The target is the dITP/XTP pyrophosphatase from Cardinium.

Target sequence: METIAFVTSNALKLQDVKAILEDNVAFKFIHYDIALPELQASPDEISMNKCVTAATILQGPVVVEDTSLSCPSLNGLPGPYIKTFLAHIGLEGVARLLVSFPDKTAEARSTFAYTAGPNQPVKLFTGSMHGKIIMPHATNGVAGMHWGYIFQPDGHAVCYASLDKTKKNKISHRYKALIQLKDYLINNNVKK

Starting nanobody, numbered sequentially along the chain: QVQLVQSGGGLVQAGGSLRLSCAASVRNFSKLNLGWYRQAPGKQRELVADIDSDGRTNYADSGKGRFTISRDNAKNTVYLQMNRLKPEDTAVYYCHAADGTGDDDEAWGQGTQVTVSS

Structure prediction before any mutation:
């Protein structure tokens, strides 16, 4: 049984990710909550750097994950900085960045980075979900301040946050990246 | 999957008090943003109160001064103390958890009925 560190501060992400990755396989994920710097870079570079840093700290195999929201009208922005944008200008602020652009399309992207240990290559696994940016619904309640309230996936009439959990898991950028990572681990790290 | 299990609630006369509890089956509970929402028949779900990972609280006007949200990170539990209850407070109450780091992850409790008789 091989153990792999999953490094995240997101308590809700951990259980969903483990449920997918540990199903019917000979490896297990152990959670570590370690603050990893996210320096200004491309989404891929951020994921690679976090993965290297985590492997250096833990001295073993690690997985990290990053999410970005990219708009072609903004040349890929906010990209990996979506959380910072939301924190500073809110849901409506982010949606209003696109008001002058006819093209409201966006891509939600999840990137998992894996390495077998320090000084080992980093492998990236990416999944995408396409949709468009919409204005947030004006309500008295705030369920959360995340991009899912302003992102409408292609083929759906409501924002991502309004889809139930089961439907989210089937179309999500995270799920698409996770199945690639799982396949890689099965075929390349559990060698007989 | 993360589960939010609610307890408390029930029938109470106007002017009375209830305490709602919501326990989470999750690691790093202290990193979560937590909240209570309610939904009366025929109305949209609305915020009652929330509390972030730093302990900062926010209250909707409908319950401000009467309701108190709190969290116990050692027990993975969030509470809503409701005092001086009014018939208008009758609703199904839901606890909510969201990732405090800004990811799109969230969870909802099963709901509990609060009924305030006049």
């Amino acid at each position: 049984m091989e153990t792999i560190a999953f490094v995240t501060s997101n308590a809700l992400k951990l259980q969903d990710v483990k449920a997918i990755l540990e199903d019917n396989v000979a490896f297990k994920f152990i959670h570590y909550d370690i603050a990893l710097p996210e320096l200004q870079a491309s989404p891929d570079e951020i994921s690679m750097n976090k993965c290297v840093t985590a492997a250096t700290i833990l001295q073993g195999p690690v997985v990290v994950e990053d999410t970005s929201l990219s708009c072609p009208s903004l040349n890929g922005l906010p990209g990996p900085y979506i959380k910072t944008f939301l924190a500073h200008i809110g849901l409506e602020g982010v949606a209003r960045l696109l008001v002058s652009f006819p093209d409201k399309t966006a891509e939600a992207r999840s990137t998992f980075a894996y390495t077998a240990g320090p000084n080992q290559p980093v492998k990236l696994f990416t999944g995408s979900m396409h949709g468009k940016i919409i204005m947030p619904h004006a309500t008295n309640g705030v369920a959360g301040m995340h991009w899912g309230y302003i992102f409408q996936p292609d083929g759906h009439a409501v924002c991502y946050a309004s889809l139930d959990k089961t439907k989210k898991n089937k179309i999500s950028h995270r799920y698409k990246a996770l199945i690639q990572l799982k396949d890689y681990l099965i075929n390349n790290n559990v060698k007989k | 999957q993360v589960q939010l299990v609610q307890s408390g609630g029930g029938l109470v006369q106007a002017g009375g008090s209830l305490r709602l509890s919501c326990a989470a089956s999750v690691r790093n509970f202290s990193k979560l943003n937590l909240g209570w929402y309610r939904q009366a028949p025929g109305k949209q779900r609305e915020l009652v109160a929330d509390i972030d990972s730093d302990g900062r609280t926010n209250y909707a006007d409908s319950g401000k001064g009467r309701f108190t949200i709190s969290r116990d990170n050692a027990k993975n539990t969030v509470y809503l103390q409701m005092n001086r209850l009014k018939p208008e407070d009758t609703a199904v109450y839901y606890c909510h958890a969201a990732d405090g780091t800004g990811d799109d992850d969230e969870a909802w409790g099963q709901g509990t009925q609060v009924t305030v008789s006049s």

All structures and binding outcomes here are computed; none is measured.

## Mutant 1: positions 27, 28 and 31

The binder's CDR1 takes three swaps: Arg27 to Tyr, Asn28 to Trp and Lys31 to Tyr. Arg27 only grazes the target, while Asn28 hydrogen-bonds to target Asp33 and Lys31 forms a salt bridge with it. Against the starting parent, this mutant loses on predicted affinity and is dropped.

Tyr27 reaches target Gln15 and Lys18, Trp28 lies against target Leu14 and His31, and Tyr31 rests on Asp33. The added packing probably fails to repay the lost polar bonds to that carboxylate.

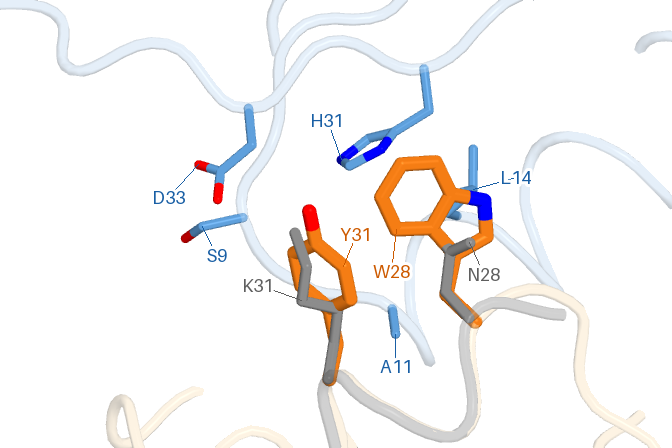
Asn28 to Trp and Lys31 to Tyr near target Leu14, His31 and Asp33, with old side chains gray, new ones orange and target residues blue. Only one of the repeated predictions is pictured each time, with dashes for its possible hydrogen bonds; some don't hold up in repeat predictions, and the text doesn't count them.

## Mutant 2: position 104

Asp104 to Pro changes a CDR3 residue lying against target His146 and Trp147. After this swap, the binder shows a predicted gain in affinity and becomes the parent.

Pro104 keeps both contacts and adds target Tyr160. A nonpolar ring likely suits these aromatic neighbours better than a carboxylate does, and may also stiffen the loop.

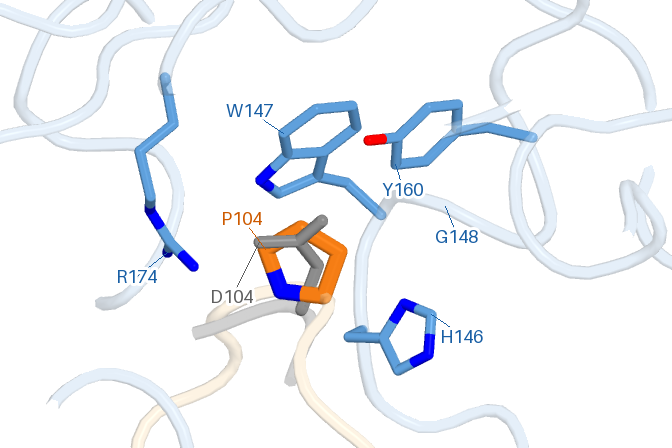
Asp104 to Pro beside target His146, Trp147 and Tyr160.

## Mutant 3: position 101

Thr101 to Asp replaces a CDR3 residue that just brushes target Ser9 and Lys83. The mutant gains modelled affinity and is carried forward.

Asp101 hydrogen-bonds to target Asn10, pairs with Lys13 and leans on Lys83. Binder Asp103 gives up its bonds to Asn10 and Lys83, while binder Gly102 gains a backbone hydrogen bond with target Trp147. An acid plausibly fits well between the lysines.

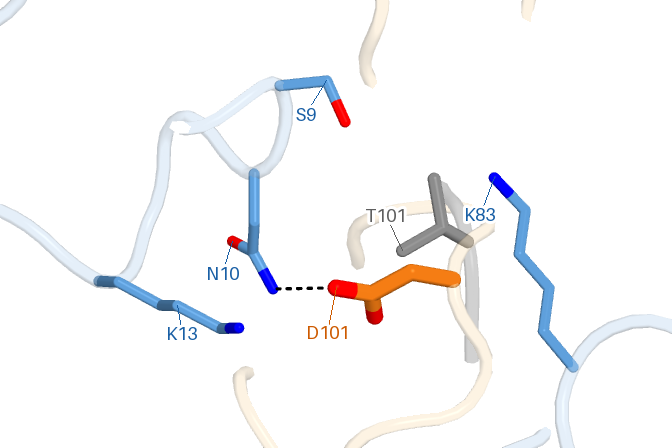
Thr101 to Asp among target Asn10, Lys13 and Lys83.

## Mutant 4: position 102

Gly102 to Thr adds a side chain where the binder's backbone bonds to that of target Trp147. With this swap, binding is expected to be comparable, so the parent stays.

Thr102 preserves the backbone bond and touches target Leu86, but binder Asp103 loses its hydrogen bond to Trp147. These changes may cancel.

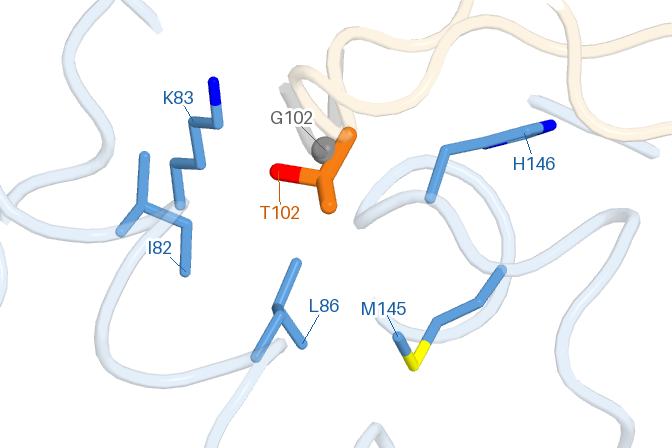
Gly102 to Thr near target Lys83 and Leu86.

## Mutant 5: position 105

Asp105 to Met removes a binder acid that pairs with target Arg174, hydrogen-bonds to Asn10 and touches Leu12 and Lys13, close to the like charge of Asp16. Against the parent, the mutant loses on computed affinity.

Met105 lies along target Leu12, Lys13, Asp16 and Arg174 without polar bonds. Losing those bonds seems to outweigh any relief from repulsion, even though binder Asp103 now pairs with Arg174.

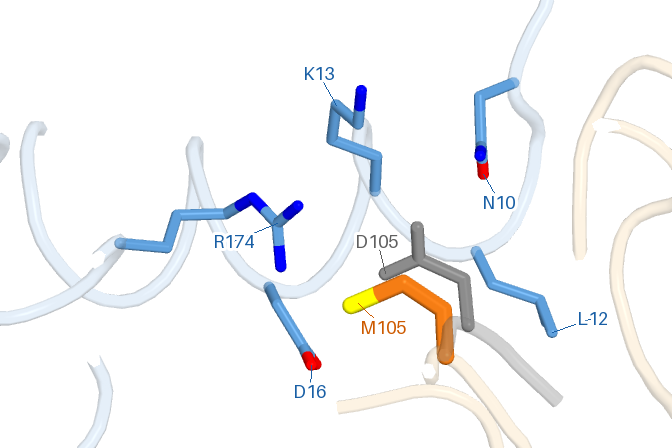
Asp105 to Met among target Leu12, Lys13, Asp16 and Arg174.

## Mutant 6: position 103

Asp103 to Glu lengthens a binder acid that pairs with target Lys13, bonds to Trp147 and touches Thr67, near the negative Glu65. After the swap, predicted affinity is level with the parent's, and Asp103 stays.

Glu103 instead pairs with target Arg174 and hydrogen-bonds to Thr67, still near Glu65. This looks like an even exchange of polar partners.

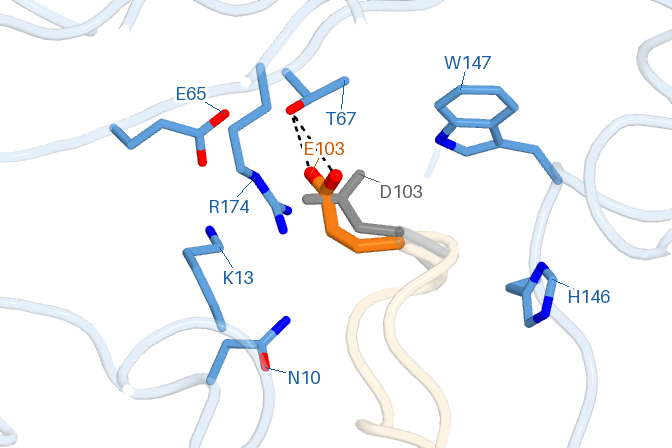
Asp103 to Glu near target Lys13, Glu65, Thr67 and Arg174.

## Mutant 7: positions 27, 28 and 98

Arg27 to Trp, Asn28 to Gly and Ala98 to Thr come together. In the parent, Arg27 skims target Ala11, Asn28 bonds to target Asp33, and Ala98 rests on target Gly144. The mutant gains predicted affinity, and all three swaps enter the parent.

Trp27 spreads across target Ala11, Leu14, His31 and Asp33. Gly28 makes little contact, Thr98 stays on Gly144, and binder Lys31 keeps its salt bridge. The indole's broad packing is a likely contributor, though this mutant cannot separate the swaps.

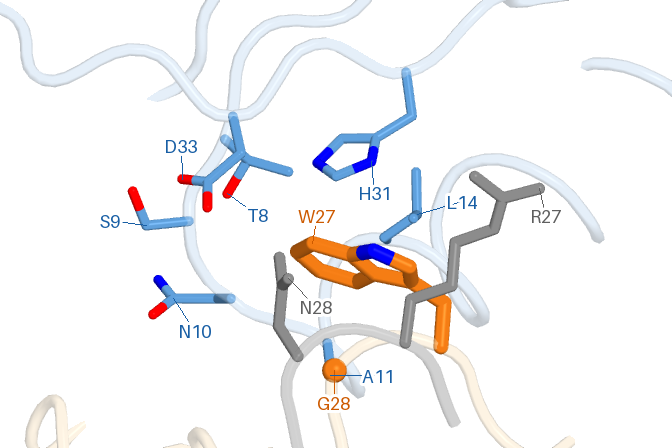
Arg27 to Trp and Asn28 to Gly by target Ala11, Leu14, His31 and Asp33.

## Mutant 8: position 106

Glu106 to Asp shortens a binder side chain that hydrogen-bonds to target His146 and Tyr149. If this swap is made, binding is expected to be poorer than the parent's.

Asp106 keeps both bonds, so its own contacts do not explain the loss. Binder Asn33 and Asp50 lose bonds to the target backbone at Ala143 and Val142, respectively, perhaps because the shorter reach shifts the binder.

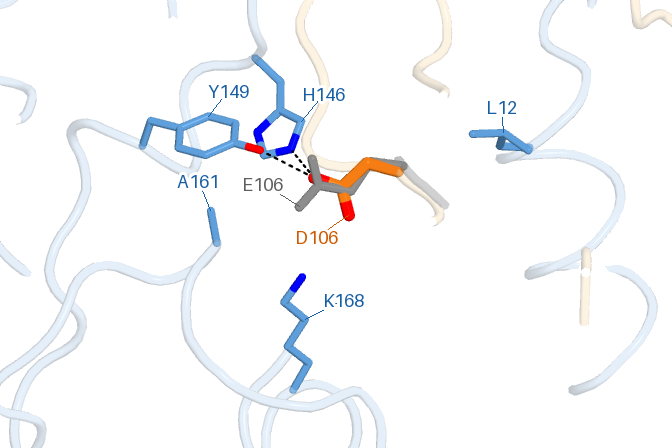
Glu106 to Asp beside target His146 and Tyr149.

## Mutant 9: positions 33, 51 and 102

The binder takes Asn33 to Val, Ile51 to Met and Gly102 to Ile. Asn33 bonds to the backbone of target Ala143, which Ile51 scarcely reaches, and Gly102 bonds to target Trp147. Against the parent, this mutant loses heavily on modelled affinity.

Val33 hardly meets Ala143, Met51 has no consistent contact, and Ile102 sits on target Lys83 and Leu86 without the Trp147 bond. Losing both backbone anchors is a plausible cause, with each swap's share unknown.

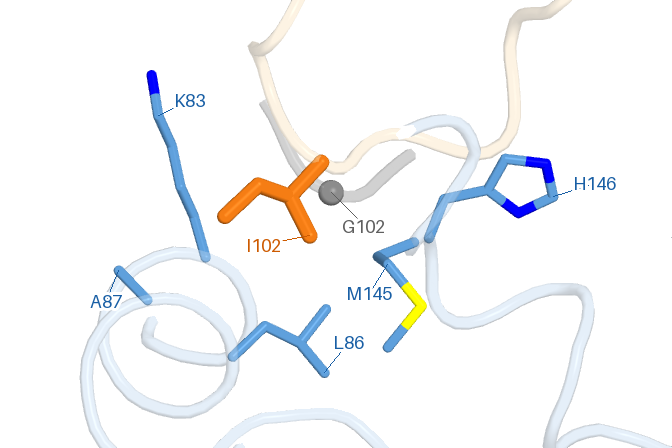
Gly102 to Ile near target Lys83 and Leu86.

## Mutant 10: position 32

Leu32 to Phe enlarges a CDR1 residue resting on target Leu12. After this swap, the binder shows a computed loss in affinity relative to the parent.

Phe32 still meets Leu12, but binder Asp99 loses its hydrogen bonds to the backbone of target Ala11 and Leu12. The larger ring may crowd Asp99 out of position.

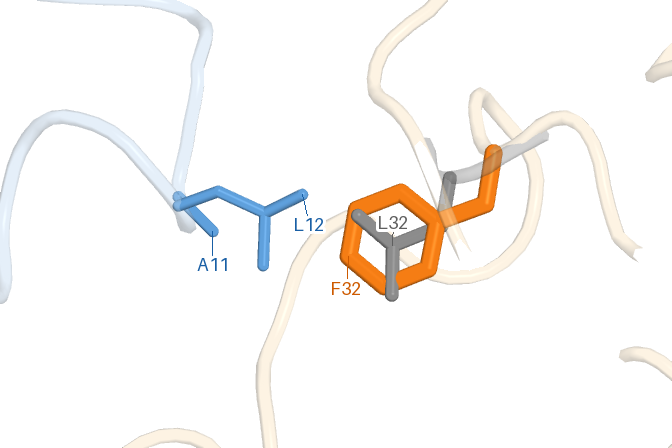
Leu32 to Phe beside target Ala11 and Leu12.

## Mutant 11: position 31

Lys31 to Arg changes the binder's salt-bridge partner for target Asp33. The mutant loses predicted affinity, and the parent keeps Lys31.

Arg31 holds the bridge and adds a bond to the backbone of target Ser9, yet binder Asp99 again lets go of the target backbone at Ala11 and Leu12. Accommodating the bulkier guanidinium group may cost more than the new bond returns.

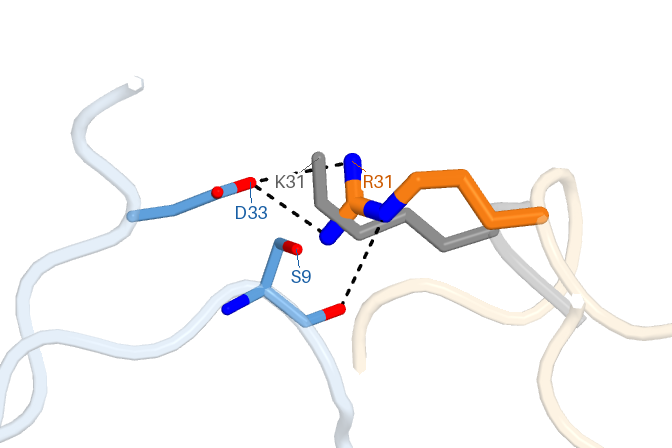
Lys31 to Arg near target Ser9 and Asp33.

## Mutant 12: position 104

Pro104 to Lys replaces the binder ring that sits against target His146, Trp147 and Tyr160. With this swap, binding is expected to be far poorer than the parent's.

Lys104 retains those neighbours and adds target His173, but brings a positive charge close to target Arg174. Repulsion and a looser loop could both contribute. Neither charged residue tried here matches proline.

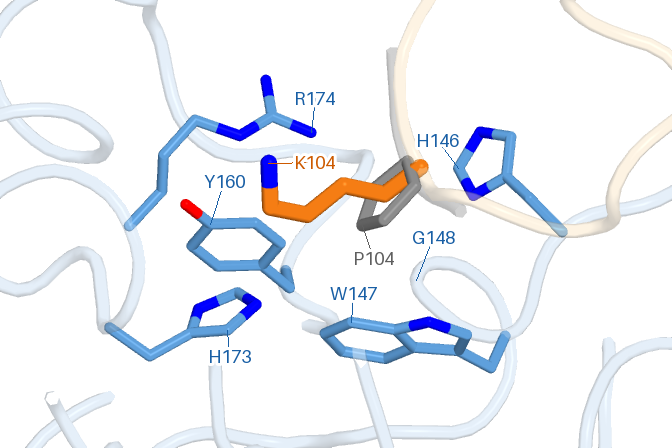
Pro104 to Lys among target Trp147, Tyr160, His173 and Arg174.

## Mutant 13: position 103

Asp103 to Thr neutralizes a binder residue that bonds to target Trp147 and touches Thr67, close to Glu65. Against the parent, the mutant loses on predicted affinity.

Thr103 makes only glancing contact with target Asn10, His146 and Trp147. Since glutamate was tolerated in an earlier parent, the position seems to favor an acid able to reach polar partners, despite Glu65.

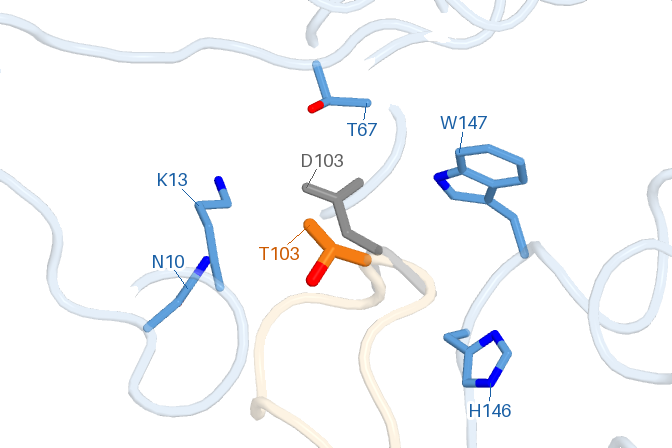
Asp103 to Thr near target Asn10, Thr67 and Trp147.

## Mutant 14: position 105

Asp105 to Ser trims the binder acid that pairs with target Arg174 and lies against Lys13. After the swap, modelled affinity falls below the parent's.

Ser105 touches target Leu12 and hydrogen-bonds to Arg174, whose salt bridge passes to binder Asp103. With both serine and methionine falling short, the charge at 105 itself probably matters.

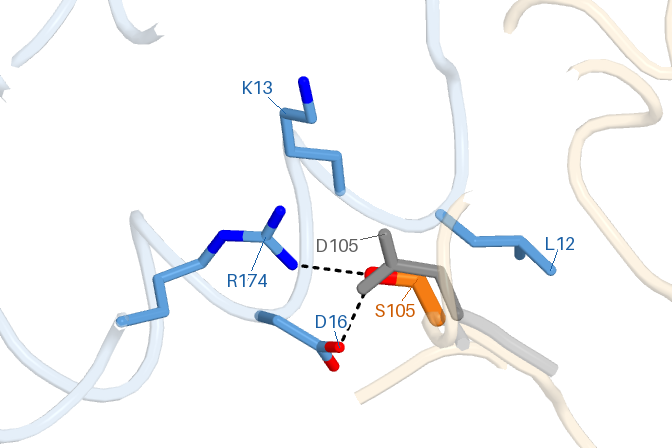
Asp105 to Ser beside target Leu12, Lys13 and Arg174.

## Mutant 15: position 27

Trp27 to Arg restores the binder's original residue where the indole covers target Ala11, Leu14, His31 and Asp33. The mutant loses computed affinity relative to the parent.

Arg27 merely grazes Ala11, and binder Asn33 and Asp50 lose bonds to the target backbone. This lone reversal shows that Trp27 contributes when Gly28 and Thr98 are present, probably through its packing.

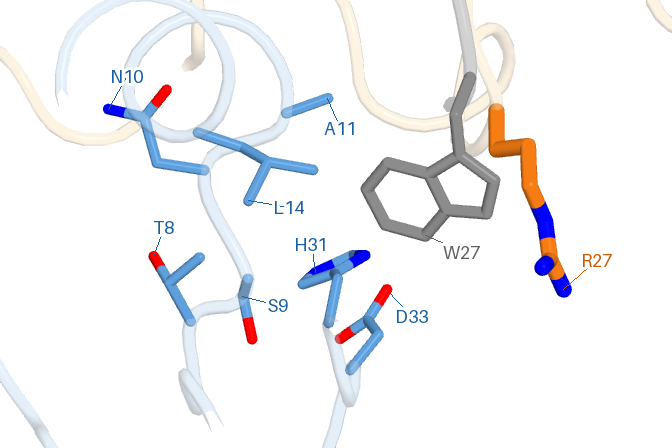
Trp27 to Arg by target Ala11, Leu14, His31 and Asp33.

## Mutant 16: positions 52, 101 and 102

The swaps are Asp52 to Asn, Asp101 to Glu and Gly102 to Thr. Asp52 brushes target Ala143, Asp101 bonds to target Asn10 and touches Lys83, and Gly102 bonds to target Trp147. If all three are made, binding is predicted to be far poorer, so the parent stands.

Asn52 has no lasting contact, Glu101 keeps Lys83 but loses Asn10, and Thr102 meets Lys83 while still bonding to Trp147. Thr102 alone was neutral in an earlier parent, so suspicion falls on the longer acid at 101, though that swap is not isolated.

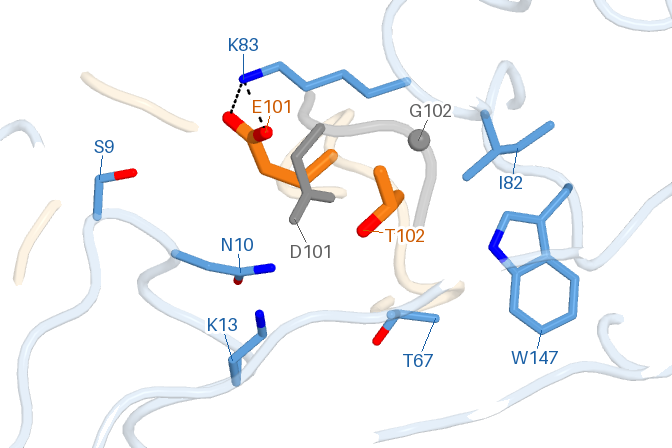
Asp101 to Glu and Gly102 to Thr near target Asn10, Lys83 and Trp147.

## The resulting design

The best design is mutant 7, predicted to bind far better than the start, with a confidently modelled interface. It carries Arg27 to Trp, Asn28 to Gly, Ala98 to Thr, Thr101 to Asp and Asp104 to Pro.

Final sequence: QVQLVQSGGGLVQAGGSLRLSCAASVWGFSKLNLGWYRQAPGKQRELVADIDSDGRTNYADSGKGRFTISRDNAKNTVYLQMNRLKPEDTAVYYCHATDGDGDPDEAWGQGTQVTVSS

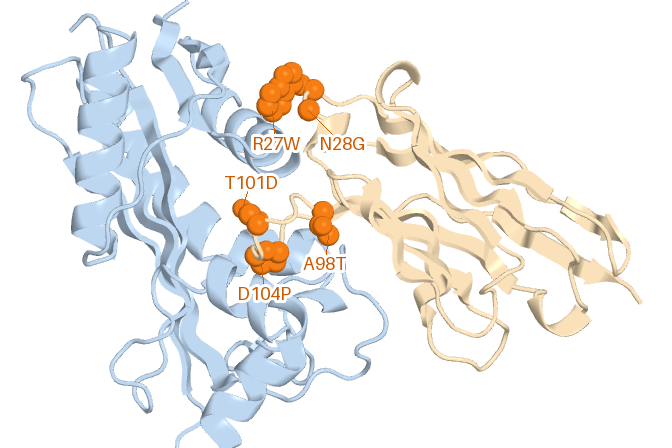
The final complex, with the target pale blue, the binder pale orange and side chains that differ from the start as orange spheres.

## What this target wants

The predictions favor an acidic CDR3 built around a proline. Binder Pro104 fits against target His146, Trp147 and Tyr160. Around it, they favor Asp101 for target Asn10 and Lys83, Asp or Glu at 103, Asp105 for target Arg174, and the longer Glu at 106 for target His146 and Tyr149. Binder position 102 accepts Gly or Thr, both of which keep the backbone bond to Trp147.

In CDR1, they favor a broad aromatic Trp27 over target Ala11, Leu14 and His31, Lys31 opposite target Asp33, and the modestly sized Leu32 on target Leu12. Bonds from binder Asn33, Asp50 and Asp99 to the target backbone look worth preserving, since several mutants with lower predicted affinity shed some of them.

The predictions argue against a charge at 104, neutral replacements at 103 or 105, and extra bulk at 31 or 32. Even conservative swaps that keep their own contacts can lower predicted affinity, apparently by disturbing hydrogen bonds elsewhere.